# Nanobody variants against a DUF4440 domain-containing protein

The target was a DUF4440 domain-containing protein from the Terrabacteria group.

Target sequence: MGGMTGPDRPAAEAPVSDHDRELILGAATDYIESWLDGDAERMARCLHPDLVKRSVDLTDDGPVVDTISRDDMVDATRAGRGRRYERPYDVDLFDAYGDIATVRVWSSVYMDYLHVGRFGDTWRLVNVLWQRRPGR

Starting nanobody, numbered sequentially along the chain: QVQLQESGGGLVQAGGSLRLSCVASGRTSENDFFVWFRQAPGKERKFVAAIALDYTNYAESVKGRFTISRDNAKNTVHLQMNSLKPEDTAVYYCHSMEEFPFRRYWGKGTQVTVSS

This is the structural model for those sequences.
Amino acid sequence: MGGMTGPDRPAAEAPVSDHDRELILGAATDYIESWLDGDAERMARCLHPDLVKRSVDLTDDGPVVDTISRDDMVDATRAGRGRRYERPYDVDLFDAYGDIATVRVWSSVYMDYLHVGRFGDTWRLVNVLWQRRPGR
Amino acid sequence: QVQLQESGGGLVQAGGSLRLSCVASGRTSENDFFVWFRQAPGKERKFVAAIALDYTNYAESVKGRFTISRDNAKNTVHLQMNSLKPEDTAVYYCHSMEEFPFRRYWGKGTQVTVSS
């Protein structure tokens, strides 16, 4: 088994259907579009209640981590914080395995790494790690 | 850090008006976001109104009756509440969000009671 010399991870283990891939990308799209639109209800629908969003911020004393809850993100969306930013963005599904996925959202101001999880018939964001793009 | 202090609450008859103020002290920025929330006894906290630079938003239940405004020179956010109803009875909280880094602050709240 020349192609399986590393960890035992066959490509078909815990497969994710094309339908689920569409739902994963849809959740990531809901996240960025609701932010840009100030659509708090759409944002709330794509976020798991226990979502944690973290940024890594540089300070004079080195990098620190800030934490944003699901409710904080919904409140910021309702306040229209995202409406000032340019609309072009890219959504890229990096990997999907069983009930979890990793998605990158690359927008005008932010780089967002999303962890998306399956809950029944829906996929919702569970974690976000993000930072502001340089010079933006 | 930022500290928020609400004032202007009190007892008012239905149909009356109140003006709430939220004074921000410490480090602030004109780009900060301010939100009013309210919480009735035994109920979950609810969004009322938000203000940023050139954007305001209101809960449907208060549109046309409440107006949020900001006085940057005094670091103060106001909530003008007109045509008050008993359903508006709650503790009103001022909440601030810094733009970068993303920081959040809460006031201690001010009681608004609307008698029928």

All structures and binding effects described here were predicted by computation, not measured.

1. The first variant combined Asn57His in CDR2 with Phe100Tyr in CDR3 and was predicted to stabilize binding. Position 57 traded a hydrogen bond to the backbone of target Arg78 for one to target Arg83. Phe100 had rested against target Arg132; the tyrosine kept that contact, reached target Trp130 and Asp57, and hydrogen-bonded to the aspartate, presumably through its new hydroxyl. Neither change could be credited alone, and both entered the working design.

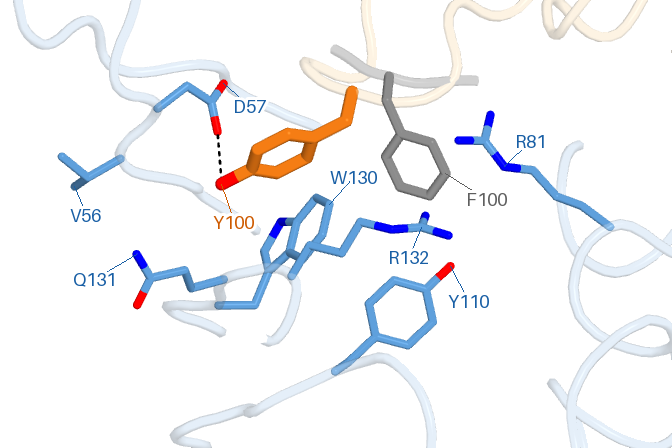
Phe100Tyr near target Asp57, Trp130 and Arg132, with the old side chain gray, the new one orange and target residues blue. Only one of the repeated predictions is pictured each time, with dashes for its possible hydrogen bonds; some don't hold up in repeat predictions, and the text doesn't count them.

2. Compared with the working design, the binder carrying Ala50Ile in CDR2 showed a large loss of predicted affinity. Ala50 had sat against target Ala79, and the variant could not be placed reliably on the target. A close fit between alanines probably left no room for a branched side chain, and Ala50 stayed.

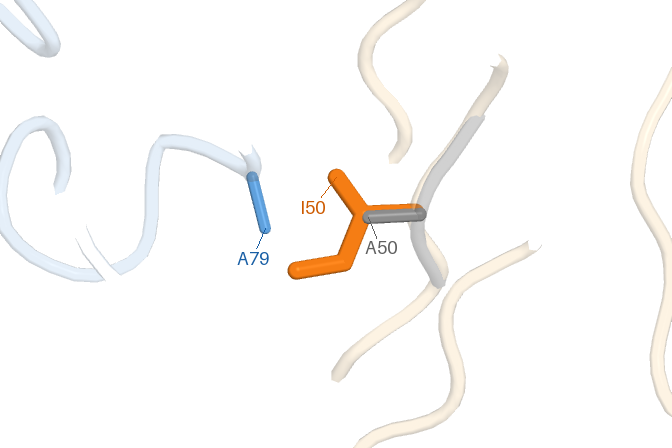
Ala50Ile beside target Ala79, with the variant laid onto the earlier design's pose.

3. Glu99Leu in CDR3 produced far looser modelled binding than the working design. The glutamate had formed a salt bridge with target Arg132 while its backbone hydrogen-bonded to target Arg81. No dependable pose emerged with leucine, which plausibly left the charge of Arg132 without a polar partner. The change was dropped.

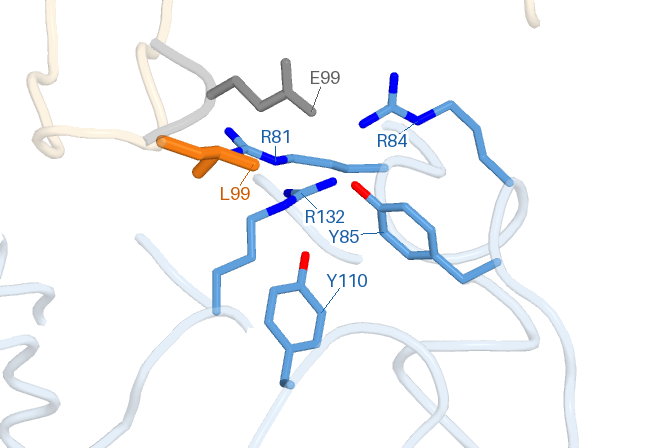
Glu99Leu laid onto the earlier design's pose, near target Arg81, Arg84 and Arg132.

4. Binding after Tyr55Thr in CDR2 and Tyr100Ile in CDR3 was predicted to be much weaker. Tyr55 had covered target Gly80, and Tyr100 had engaged target Asp57, Trp130 and Arg132. Short, branched side chains would struggle to replace either ring, but the variant's placement was too uncertain to show which loss mattered more. Both tyrosines were retained.

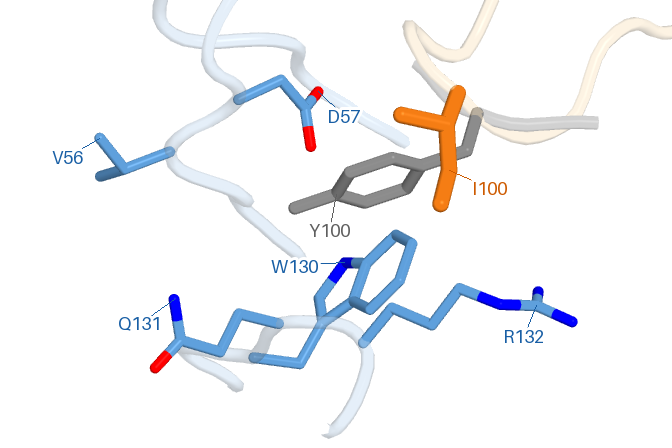
Tyr100Ile with target Asp57, Trp130 and Arg132.

5. The next variant paired Glu99Asp with Phe102Trp in CDR3, and its computed effect on binding was stabilizing. Asp99 preserved the salt bridge to target Arg132 and the backbone hydrogen bond to target Arg81. Trp102 kept the phenylalanine's contacts with target Ile68, Ala76, Arg81 and Trp130 and extended to target Trp35 and Met73. Better filling of this largely hydrophobic pocket seemed the likeliest explanation, although the tryptophan was not tested alone. Both changes were carried forward.

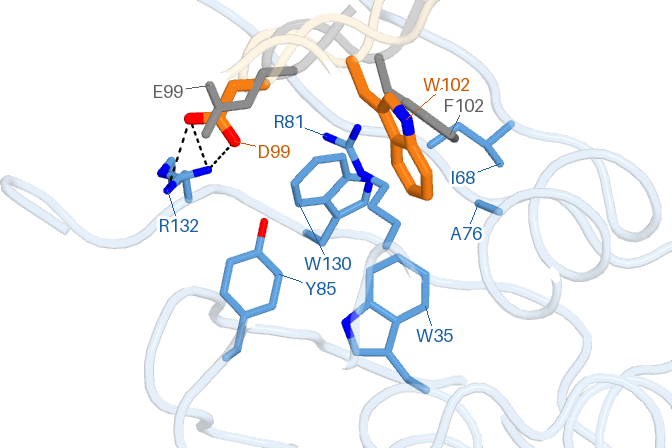
Phe102Trp and Glu99Asp among target Trp35, Ile68, Arg81, Trp130 and Arg132.

6. Relative to the working design, the binder carrying Arg104Thr in CDR3 showed essentially no change in predicted affinity. The arginine had made salt bridges with target Asp66 and Asp72, hydrogen-bonded to the backbone of target Thr67 and touched target Ile68. Threonine only grazed Asp72. However, binder Arg103 picked up a salt bridge to Asp66, which may have offset the loss. Arg104 was kept.

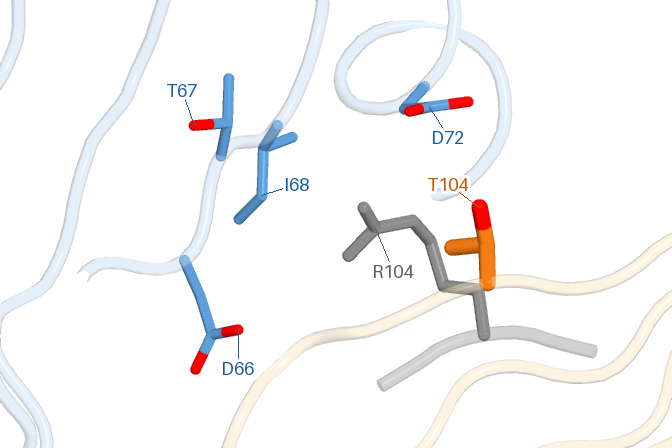
Arg104Thr facing target Asp66, Thr67, Ile68 and Asp72.

7. Phe33Tyr in CDR1 gave modelled binding roughly equivalent to that of the working design. The ring stayed against target Ala79, Arg81 and Arg84 and gained a hydrogen bond to the Ala79 backbone. It lost contact with target Gly80, however, and binder Tyr55 lost its packing against target Gly80 and Arg83. Gain and losses may have cancelled, and Phe33 remained.

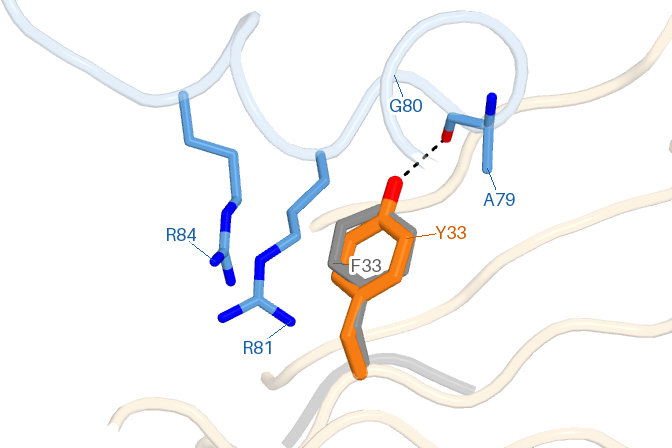
Phe33Tyr with target Ala79, Gly80, Arg81 and Arg84.

8. Predicted binding after Asp99Tyr was about the same. The backbone hydrogen bond to target Arg81 survived, and the salt bridge to target Arg132 gave way to a hydrogen bond and packing with that residue. The tyrosine also hydrogen-bonded to the backbone of target Arg136. Set beside the leucine result, this suggested that position 99 needed a polar group for Arg132, though not necessarily a charge. Asp99 stayed.

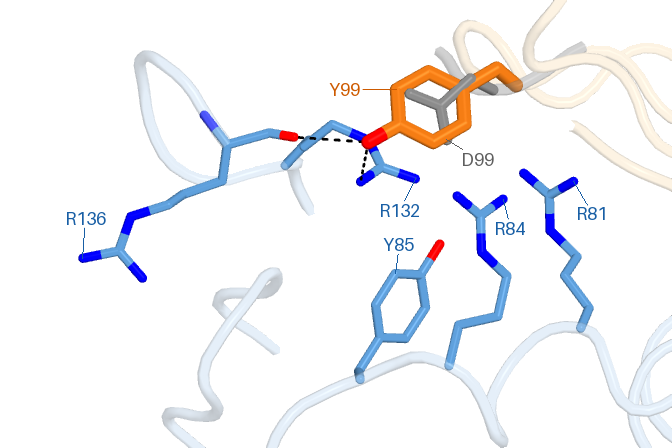
Asp99Tyr near target Arg81, Arg132 and Arg136.

9. A variant with Tyr55Arg and Tyr100Thr was predicted to be strongly destabilizing for binding. Tyr55 had lain across target Gly80, Arg83 and Arg84, hydrogen-bonding to the glycine backbone, whereas Arg55 merely brushed Arg84, perhaps repelled by the like charges. Thr100 touched and hydrogen-bonded to target Arg132 but no longer reached target Asp57 or Trp130. A new salt bridge from binder Asp99 to target Arg84 evidently did not compensate. Either change could have been responsible, and neither was kept.

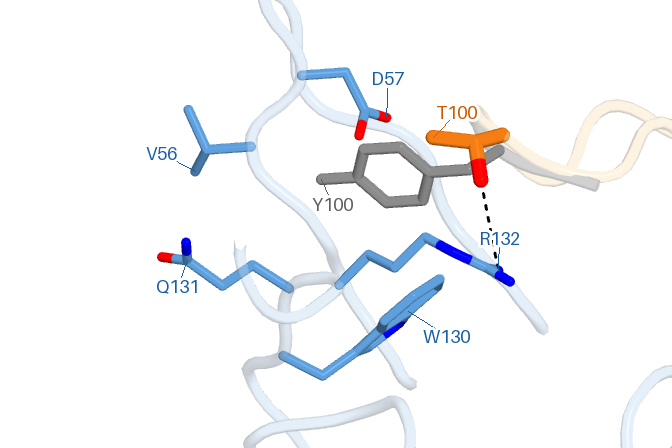
Tyr100Thr beside target Asp57, Trp130 and Arg132.

10. Against the working design, the binder carrying Tyr55His and Glu98Asp showed a steep fall in computed affinity. Histidine offered a smaller, more polar ring to the target patch around Gly80. Glu98, in CDR3, had bonded to target Arg81 through its backbone, so the old contacts gave no clear reason why shortening it should matter. Without a trustworthy model of the complex, the cause stayed unresolved, and both changes were discarded.

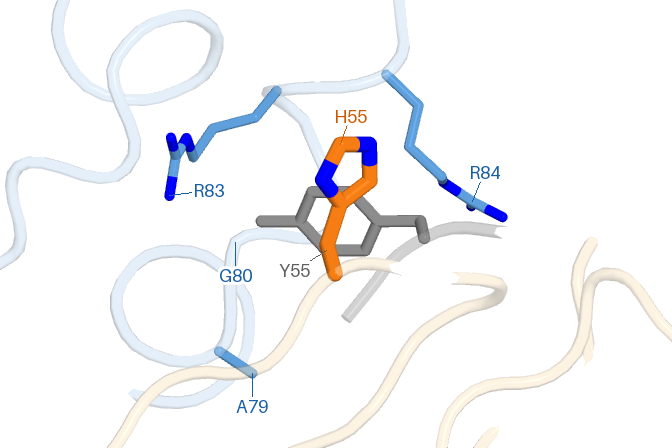
Tyr55His near target Gly80, Arg83 and Arg84.

11. Val35Ile in the binder's CDR1 produced predicted binding on a par with the working design. Both side chains touched target Ala79, and the extra carbon found no new partner. This side of Ala79 apparently had more room than the side facing binder Ala50. Val35 was retained.

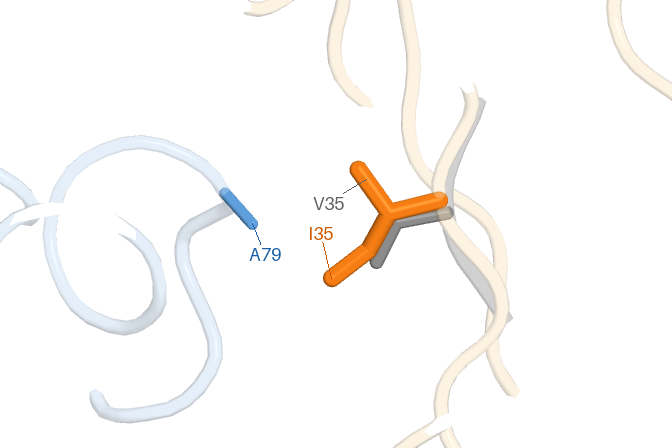
Val35Ile next to target Ala79.

12. Binding after Glu98Pro was computed to be weaker. The backbone hydrogen bond to target Arg81 persisted, but binder Tyr100 lost its packing against target Asp57. Proline restricts the backbone, so it may have shifted the loop enough to disturb a contact further along. The working design kept Glu98.

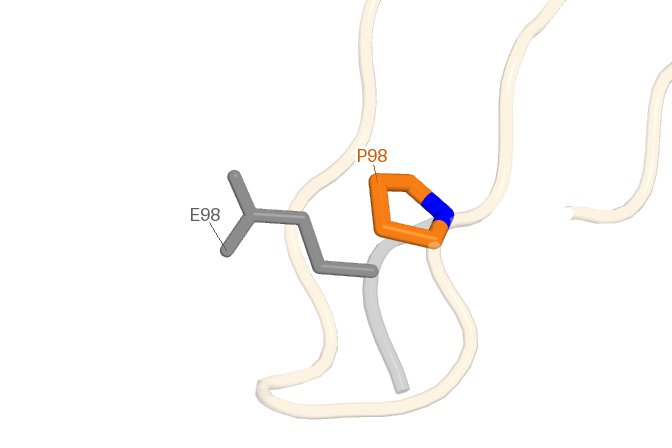
Glu98Pro, with no target residue close enough to be drawn.

13. For the variant combining Glu98Trp and Asp99Tyr, the prediction was a severe destabilization of binding. Both original residues had made backbone hydrogen bonds to target Arg81, and Asp99 had paired with target Arg132; the new contacts could not be modelled with confidence. Since Asp99Tyr alone had been neutral, suspicion fell on the tryptophan, or on two bulky neighbours crowding the loop. Neither was adopted.

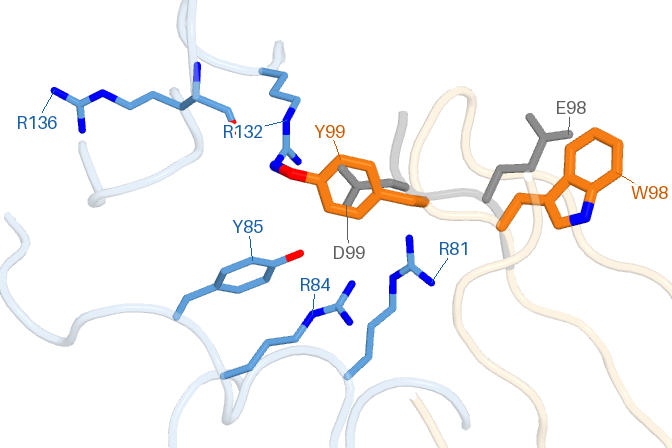
Glu98Trp and Asp99Tyr with target Arg81, Arg84, Arg132 and Arg136.

14. In comparison with the working design, the binder carrying Met97Thr in CDR3 showed a gain in predicted affinity. Methionine had touched target Ala76 and Arg81, and threonine kept only Arg81. Binder Trp102 also lost Ala76, while binder Tyr100 gained contacts with target Ser55 and Gln131. The benefit was probably indirect, with the smaller residue letting the loop settle against the target's strands. Thr97 joined the working design.

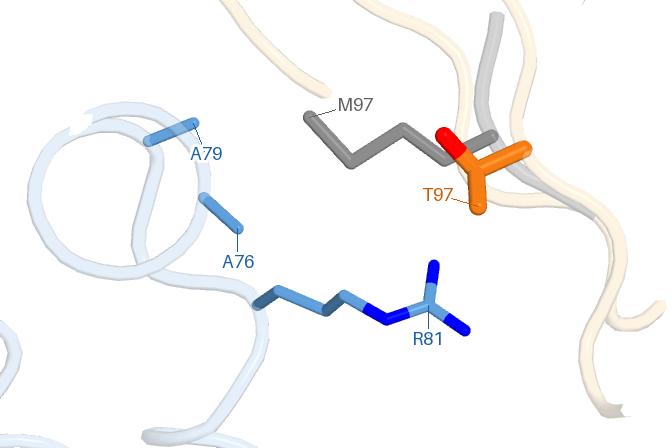
Met97Thr near target Ala76, Ala79 and Arg81.

15. Tyr55Phe produced tighter modelled binding than the working design. The ring still lay across target Gly80, Arg83 and Arg84, and only the hydrogen bond to the Gly80 backbone disappeared. The contacts alone did not explain the gain, though that bond may not have repaid the cost of stripping water from the hydroxyl. Phe55 was carried forward.

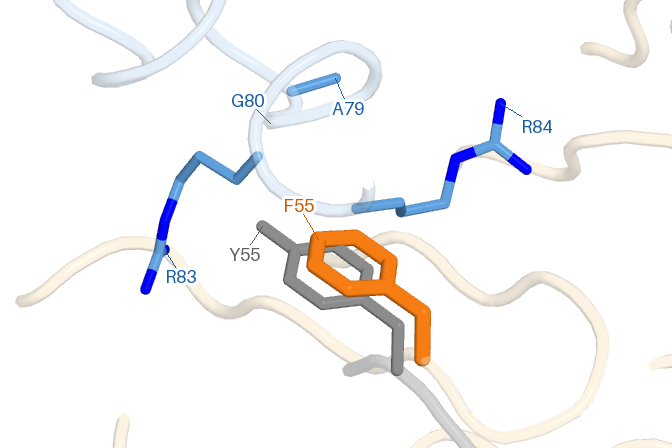
Tyr55Phe alongside target Gly80, Arg83 and Arg84.

16. Binding after Tyr100Phe and Arg104Ser was predicted to be far weaker. Phe100 still touched target Asp57, Trp130, Gln131 and Arg132, but lost the hydrogen bond to Asp57 and the contact with target Ser55. Ser104 held none of the arginine's bonds to target Asp66, Thr67 and Asp72, while binder Trp102 regained target Ala76. The earlier tolerance of Thr104 pointed toward the missing tyrosine hydroxyl, but binder Arg103 gained no compensating salt bridge this time, so both changes may have contributed. Both were dropped.

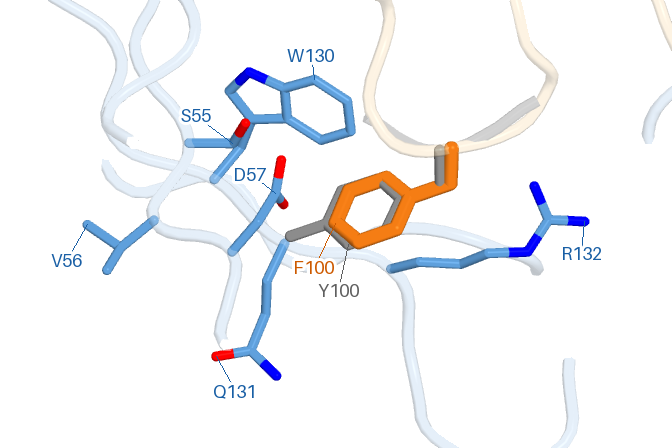
Tyr100Phe among target Ser55, Asp57, Trp130, Gln131 and Arg132.

17. A variant joining Arg27Asn in CDR1 with Phe55Gln was computed to destabilize binding greatly. Position 27 made no lasting target contact in either form. Gln55 touched target Arg84 and hydrogen-bonded to its backbone but let go of target Gly80 and Arg83, against which binder His57 now packed. Target Arg84 also gained a salt bridge with binder Asp99 and lost its contact with binder Phe33. Removal of the ring was the more plausible cause, although it was not isolated. The working design stood.

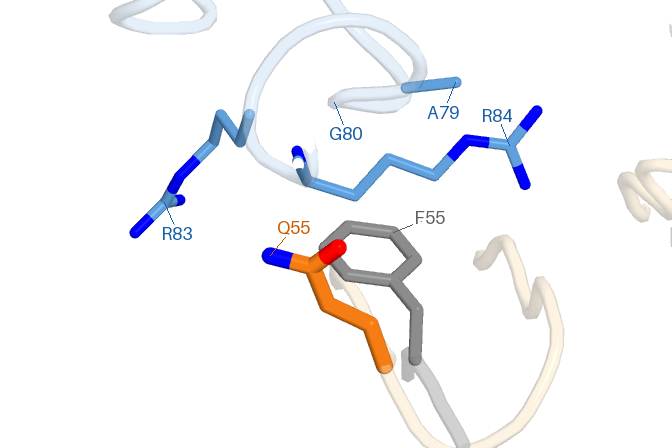
Phe55Gln with target Gly80, Arg83 and Arg84.

The best design overall was variant 15, carrying Tyr55Phe, Asn57His, Met97Thr, Glu99Asp, Phe100Tyr and Phe102Trp. It was predicted to bind far better than the starting nanobody, and its interface was modelled with confidence.

Final sequence: QVQLQESGGGLVQAGGSLRLSCVASGRTSENDFFVWFRQAPGKERKFVAAIALDFTHYAESVKGRFTISRDNAKNTVHLQMNSLKPEDTAVYYCHSTEDYPWRRYWGKGTQVTVSS

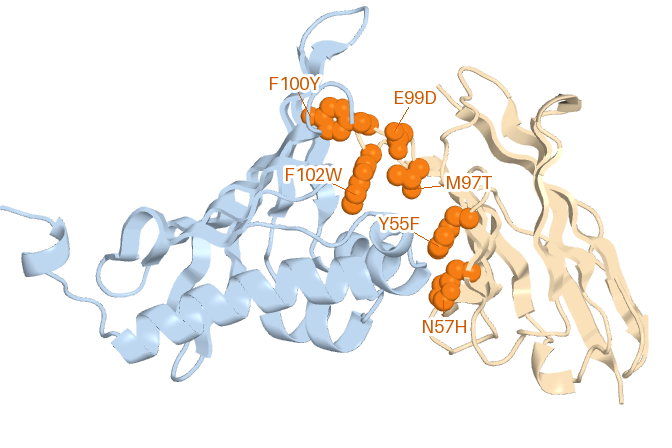
The whole final complex, with the target pale blue, the binder pale orange and the side chains that differ from the start as orange spheres.

The predictions favored a binder that brought aromatic rings to both the helical and the strand portions of the site. In CDR3, they favored tryptophan at 102 for the pocket lined by target Trp35, Ile68, Met73 and Trp130, and tyrosine at 100 to lie against target Trp130 and Arg132 while hydrogen-bonding to target Asp57. Both arrived with a second change, so their individual shares remained inferred. Position 99 suited an acidic or hydrogen-bonding partner for target Arg132, and threonine was preferred to methionine at 97. Binder Arg104 paired with target Asp66 and Asp72, but appeared replaceable when its neighbour Arg103 stepped in.

Along the target stretch from Arg78 to Arg84, the predictions favored phenylalanine at binder position 55, accepted phenylalanine or tyrosine at 33, and placed His57 in a hydrogen bond with target Arg83. Position 50 was best left small, while 35 took valine or isoleucine. The changes to avoid for predicted affinity were added bulk at 50, a purely hydrophobic side chain at 99 and proline at 98. Every variant that replaced Glu98 or Tyr100, or put threonine, arginine, histidine or glutamine at 55, also fared worse, though nearly all of those carried a second change.